Scientist: The target is CdiI, a ribonuclease toxin immunity protein from Stenotrophomonas: MIMLSLFEAYDDRDPQWVAKAYFDRIYELGIFVRVVGQLSSGNGYGVDGAYCAFPDPDSFYEEDRFEGVRFIYGQGDGAETLFLSGAEFFALMEAACKSYVESAGEGGVELIKIISESPLR

The starting design is a 92-residue minibinder: MASPEERRRRAAEYAAVGRKLLRALKMRGVPAPLTRALVKRFLEIAETDPEKREELAALIDEFYDVKDSGGGSLASEERKSELVARIIAILQ

Folding the sequences together gives this model.
Amino acid sequence: MIMLSLFEAYDDRDPQWVAKAYFDRIYELGIFVRVVGQLSSGNGYGVDGAYCAFPDPDSFYEEDRFEGVRFIYGQGDGAETLFLSGAEFFALMEAACKSYVESAGEGGVELIKIISESPLR
Amino acid sequence: MASPEERRRRAAEYAAVGRKLLRALKMRGVPAPLTRALVKRFLEIAETDPEKREELAALIDEFYDVKDSGGGSLASEERKSELVARIIAILQ
């Protein structure tokens, strides 16, 4: 089955739309498995207009000392920011991975292993 | 001998480039401990090695030029990853 996105219809009333848009963007680029590998290890990853970052309490810069997992989607002044708890983040990432595996995308077996072994559980 | 104001101006300049470097590394998935170490090393190099400072600044500028003009293509995303790899190689 060819899927255009991992998440079914959502709009700006969906409280998680920023994060869903992030995962759909990574999927559209064809780098989903690679990026989930980074995220599942607690490492952020960003592309143009779609960013996911983890807090770093030891950072030199105060903007990195936040709580939760930060998503940004959009360009310039139109960009929207969303913070998810660790539990909300992991549940949403699992949902994205389930959808990806159902699409029969390459690397589904590796993805299942990556998620099962994630220290973020 | 540089004036106190000139030293402050240079320190602020290097810190701003360091923040740009930090963001670039995080955008390419570099783990936080390594990111902190690399930014610290950049700041040390900025004080002591003008040739490497200029090379690193040019690569960081190119990363943001690609980001600002790339339109979100996979090719531009891969170019940004290549630039980060080169920056890491110089800093390691």

Where does it sit?

Colleague: Its first two helices meet an acidic stretch of the target, where D56, D58, E63 and D64 surround the aromatic F60 and Y61. The binder also reaches the target's strand at Y45, G46 and V47. All the structures and outcomes here are model predictions, and experiments might show something different.

Scientist: The first step combines R19L, R36N and K40I in the binder. What happens?

Colleague: R19 touches the target's Y61 and pairs with its E63, R36 pairs with target D56, and K40 rests on target F60. The variant ranks far worse, and the model cannot place it reliably. Removing three positive charges beside an acidic surface probably hurts, though no edit can be singled out.

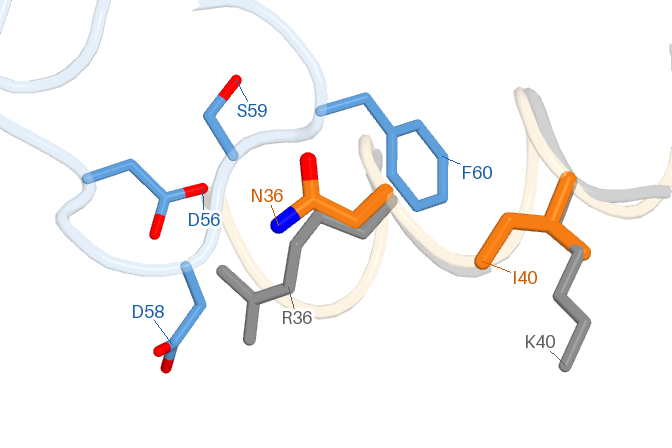
R36N and K40I overlaid on the earlier pose near target D56, D58 and F60, with old side chains gray, new ones orange and target residues blue. The close-ups each come from a single predicted structure, whose polar contacts are dashed; only those that persist from model to model count as bonds in the text.

Scientist: What about R28Y, at the end of the first helix?

Colleague: R28 lies against the target's Y45 and hydrogen-bonds to its G46 backbone. With tyrosine, the design is predicted to bind worse. Its placement is uncertain, but a rigid ring may fit poorly beside that strand.

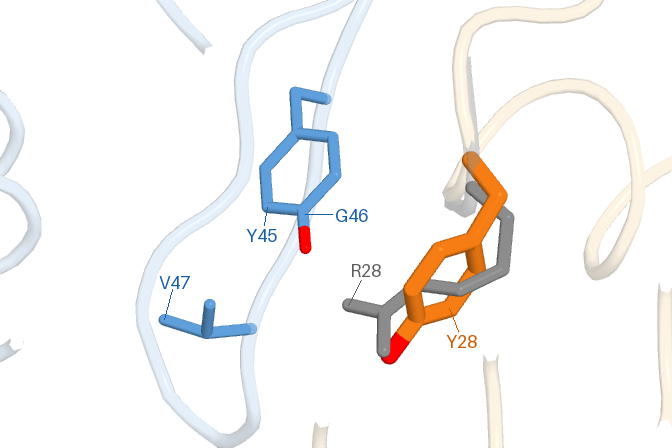
R28Y beside target Y45, G46 and V47.

Scientist: And R28Y together with G29S?

Colleague: Binder G29, in the following loop, grazes the target's Q38 and N43 through Y45. The pair ranks far worse than the start, with no dependable pose. Serine seems to add to the tyrosine's cost, perhaps because this turn needs glycine's small size or flexibility.

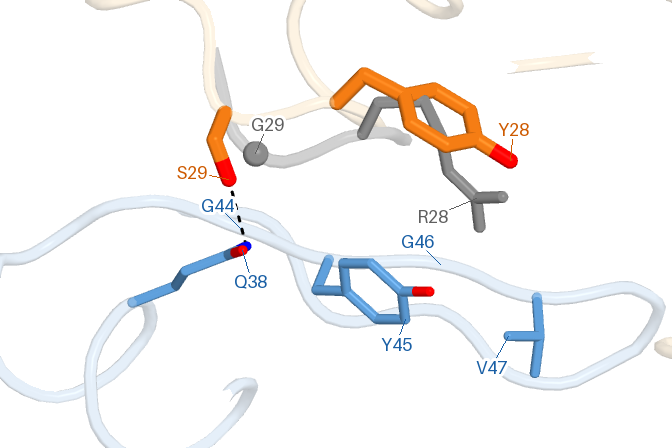
R28Y and G29S near target Q38, G44 and Y45.

Scientist: How do K26R and E77M fare?

Colleague: K26, on the first helix, forms a salt bridge with target D64. E77, on the fourth, touches target V47 and bonds to the D48 backbone. This design ranks better and becomes the template, the base for further edits. R26 now bonds to the target's F54 backbone, while M77 lies against its L29, I31 and V47. Covering that hydrophobic patch may be the gain, but the two edits are not separated here.

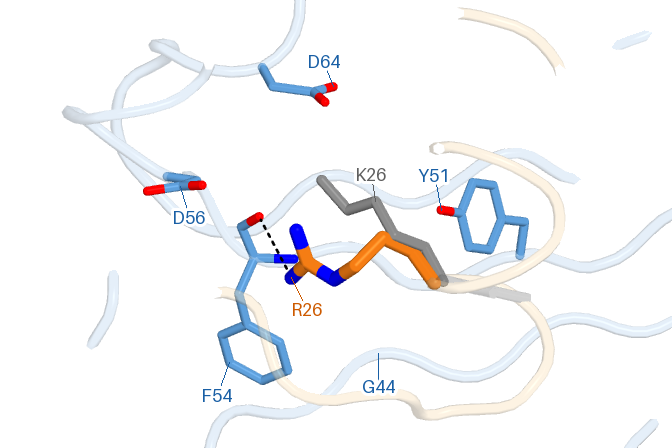
K26R near target F54, D56 and D64.

Scientist: On that template, what do L22Y, G29L and R36A do?

Colleague: L22 leans on target Y61, G29 lies close to target G44, and R36 pairs with target D56. Together the edits are predicted to destabilize the complex greatly, leaving no clear pose. Crowding at the turn and a lost salt bridge are both plausible causes.

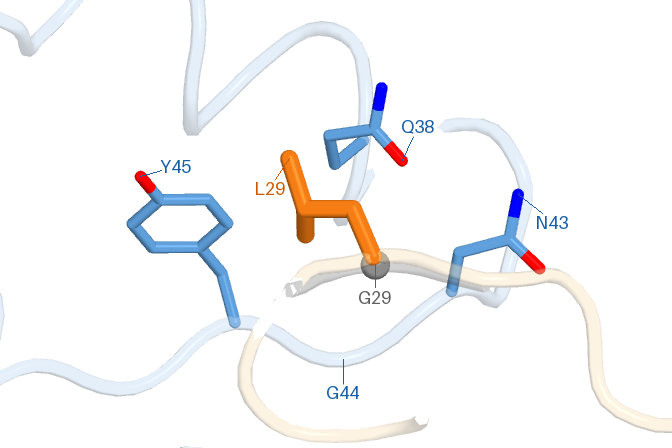
G29L overlaid on the earlier pose, near target Q38, N43, G44 and Y45.

Scientist: Suppose the only edit is L22N.

Colleague: That replaces the first-helix leucine against target Y61. The design is predicted to bind far better, and it is the new template. N22 keeps the ring contact and adds a hydrogen bond to target D64, which also gains a salt bridge from binder R26. A small polar group probably suits the edge of this carboxylate better than leucine does.

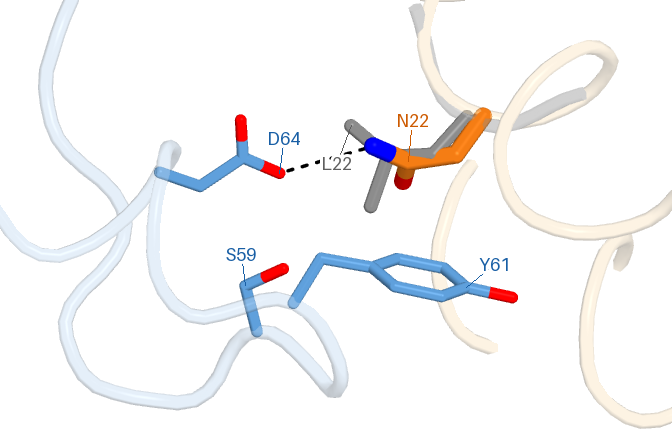
L22N with target S59, Y61 and D64.

Scientist: What comes of P31F with D68N?

Colleague: Both are binder loop positions. P31 skims target N43, and D68 touches target D48, making a backbone hydrogen bond despite their like charges. By the model, the variant is far less likely to bind. No trustworthy pose shows why. Any relief of repulsion may be outweighed by trading a loop proline for a bulky ring.

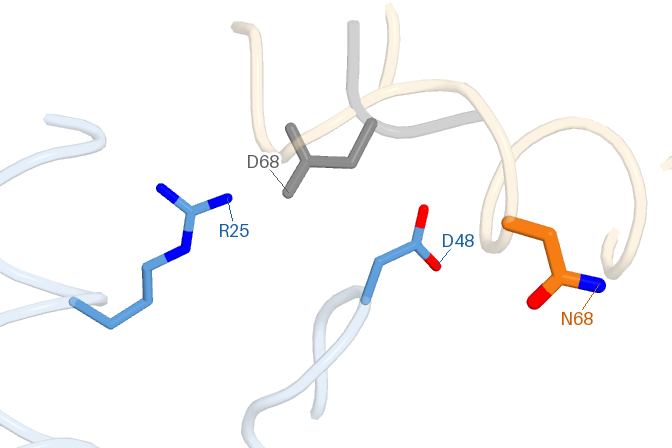
D68N overlaid on the earlier pose, with target R25 and D48.

Scientist: And A32K, in the second helix?

Colleague: A32 sits against target D56. Lysine ranks far worse. It still touches D56 and bonds to the target's P55 backbone, but binder R26 loses its packing against target D64, and binder R36 against target S59. The longer side chain may disturb its neighbours, even though its charge suits the surface.

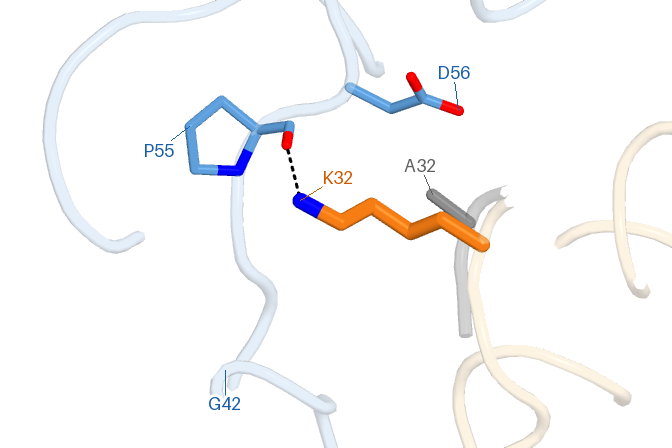
A32K near target G42, P55 and D56.

Scientist: What does R36V do alone?

Colleague: R36 lies along the target's D56, D58 and S59, with a salt bridge to D56. Valine is predicted to destabilize the complex severely, and no pose is convincing. A short nonpolar group presumably cannot replace arginine's reach and charge, which also fits both earlier combinations that remove it.

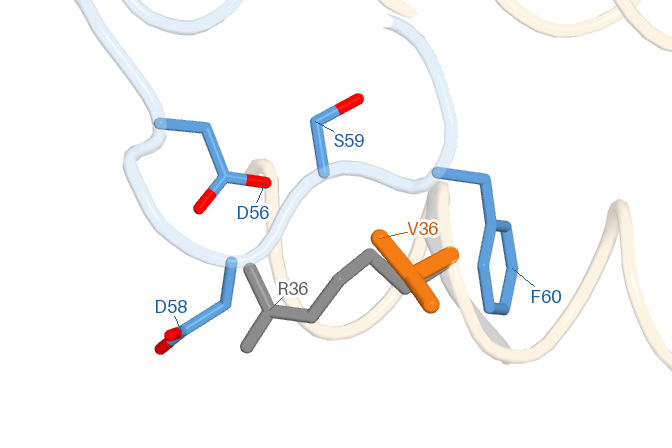
R36V overlaid on the earlier pose, near target D56, D58 and S59.

Scientist: How about R26K, restoring the original residue?

Colleague: R26 bonds to the target's F54 backbone and pairs with its D64. Lysine ranks better and joins the template. It forms salt bridges with both D56 and D64 of the target, apparently a better use of the charge. That hints that methionine drives the earlier joint gain, though binder position 22 has since changed.

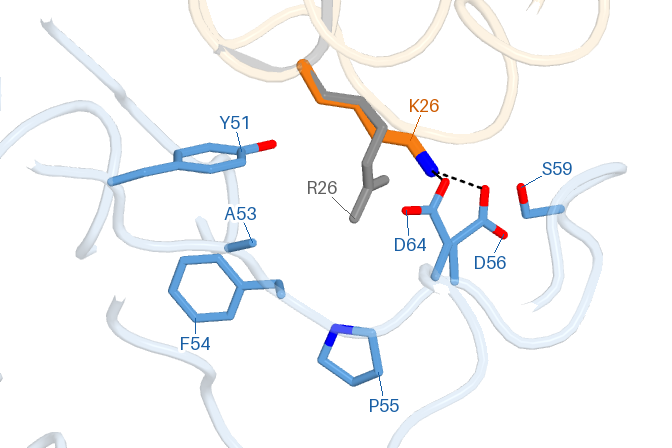
R26K among target F54, D56 and D64.

Scientist: What happens with N22I?

Colleague: N22 touches target Y61 and bonds to target D64. Isoleucine makes binding far less likely, by the model, and the pose is unresolved. As with the starting leucine, the likely drawback is a side chain that cannot hydrogen-bond to the carboxylate.

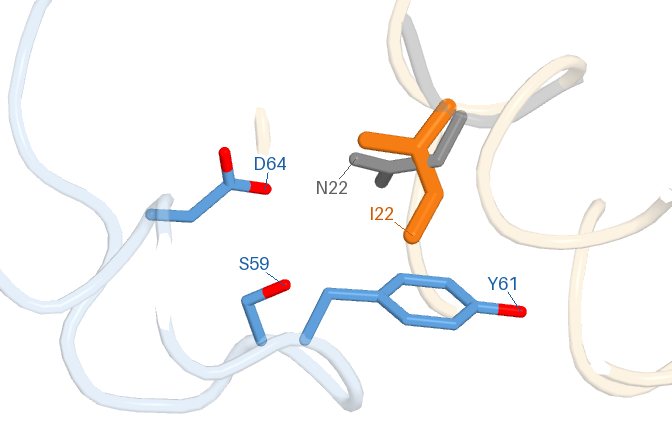
N22I overlaid on the earlier pose, with target S59, Y61 and D64.

Scientist: And N22Q with D68L?

Colleague: N22 has those same partners, while D68 touches target V47 and D48. This step ranks far worse. Q22 bonds to target S59 and D64, and L68 keeps much of the old contact. However, salt bridges vanish between binder K26 and target D56, and between binder K80 and target D48. Those losses may matter, but either edit could be responsible.

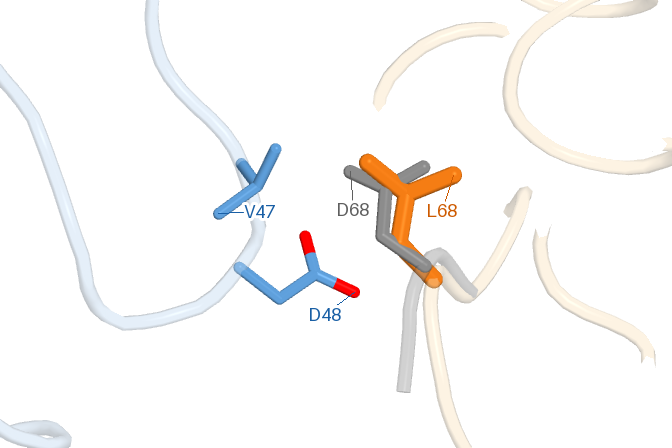
D68L beside target V47 and D48.

Scientist: What about the neighbouring loop edit, K67L?

Colleague: K67 only brushes target D48. Predicted binding is much worse with leucine. L67 settles against target D48 and Y51, but other contacts go, including a backbone hydrogen bond between binder G29 and target G44. The new packing may pull the binder out of register.

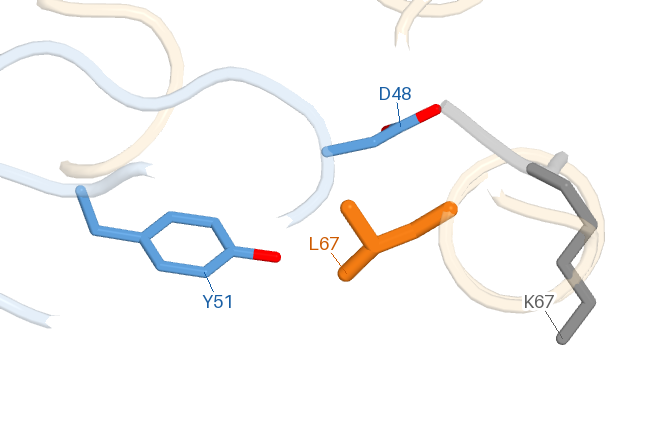
K67L near target D48 and Y51, with the old binder overlaid on the new pose.

Scientist: How does R28Q compare with the template?

Colleague: R28 still meets target Y45 and the G46 backbone. The ranking is about the same, so the template stays. Q28 makes only light contact, while binder M77 gains packing on target R34 and Y45. Arginine seems dispensable here, with flexible glutamine tolerated better than tyrosine.

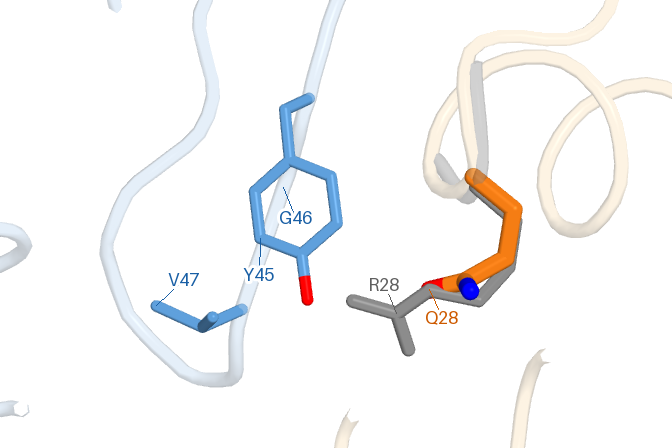
R28Q beside target Y45, G46 and V47.

Scientist: And if R28Q comes with N22H and G71A?

Colleague: Besides R28's strand contacts, this involves N22's bond to target D64 and loop residue G71's faint contact with target L29. Predicted binding is essentially unchanged, and the template is kept. H22 still meets target Y61 and bonds to D64, Q28 makes a backbone bond to target Q38, and A71 has no lasting partner. Histidine can apparently fill asparagine's role in this combination.

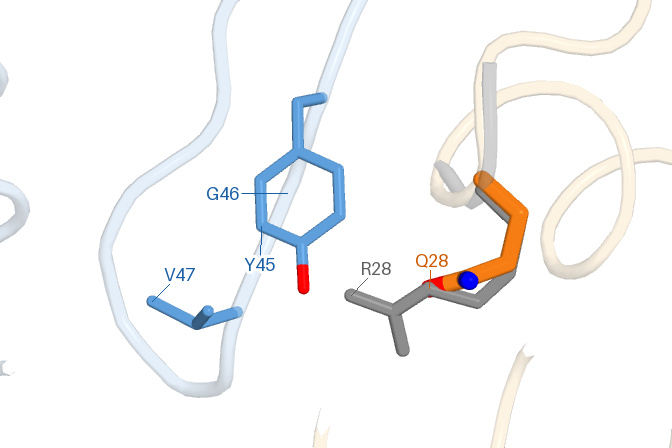
R28Q in the combined variant, with target Y45, G46 and V47.

Scientist: What follows from I45L, G72L and M77E?

Colleague: I45, in the second helix, has no steady contact with the target. Loop residue G72 grazes target L29, and M77 now rests on target I31. The edits are predicted to stabilize the complex, and all three enter the template. L72 spreads across the target's R25, E28, L29 and V47. E77 touches its L29 and V47 and bonds to its D48 backbone, while L45 still lacks a partner. Leucine at 72 may take over the hydrophobic patch, although nothing isolates its share.

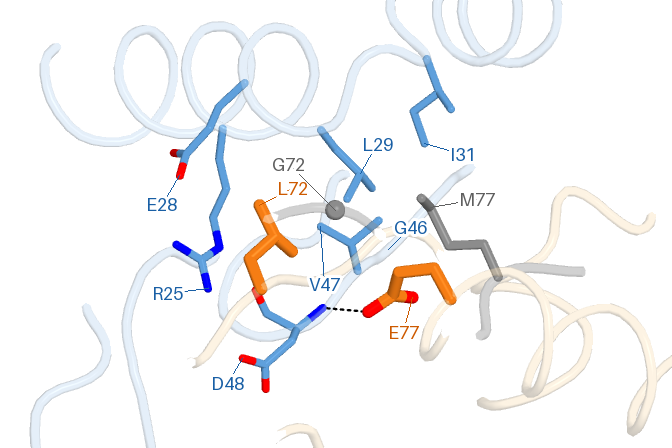
G72L and M77E near target R25, E28, L29, V47 and D48.

Scientist: And R19L with L72I?

Colleague: R19 touches target Y61 and pairs with target E62 and E63, and L72 has the broad contact just described. The variant ranks worse. L19 keeps the packing and backbone bond but loses the salt bridges, and I72 reaches only target L29. Lost charge and isoleucine's branching near the backbone could each contribute.

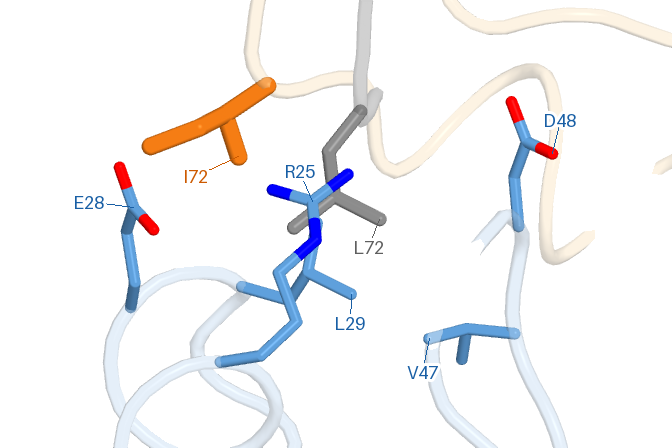
L72I near target R25, E28, L29 and V47.

Scientist: Which design is best overall?

Colleague: The template carrying L22N, I45L and G72L, with K26 and E77 restored. It ranks far better than the start, and its interface is confidently predicted: MASPEERRRRAAEYAAVGRKLNRALKMRGVPAPLTRALVKRFLELAETDPEKREELAALIDEFYDVKDSGGLSLASEERKSELVARIIAILQ

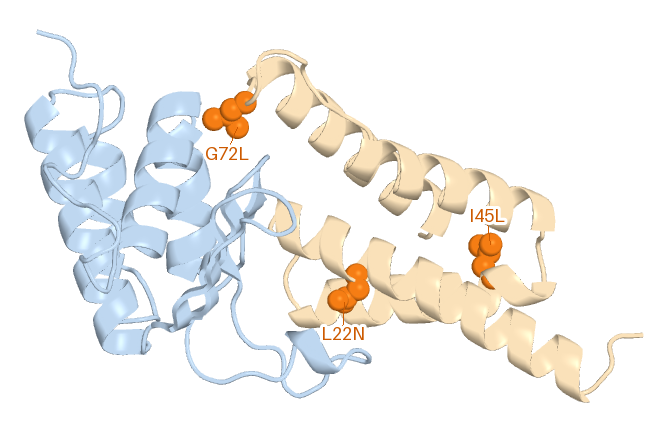
The final complex, with the target pale blue, the binder pale orange and side chains that differ from the start as orange spheres.

Scientist: So what does this target want from a binder?

Colleague: The predictions favor well-placed positive charges along its acidic stretch: binder R36 at target D56, binder K26 between target D56 and D64, and probably binder R19 at target E62 and E63. Binder position 22 does best with a compact hydrogen-bond donor, asparagine or perhaps histidine, beside target Y61 and D64. The patch around target L29 and V47 appears to welcome hydrophobic cover, such as binder L72 alongside E77.

On the binder, the predictions also favor keeping G29, A32 and K67, and avoiding tyrosine at 28 or hydrophobic side chains at 22 and 36. An added charge or contact can rank worse when it displaces those already in place.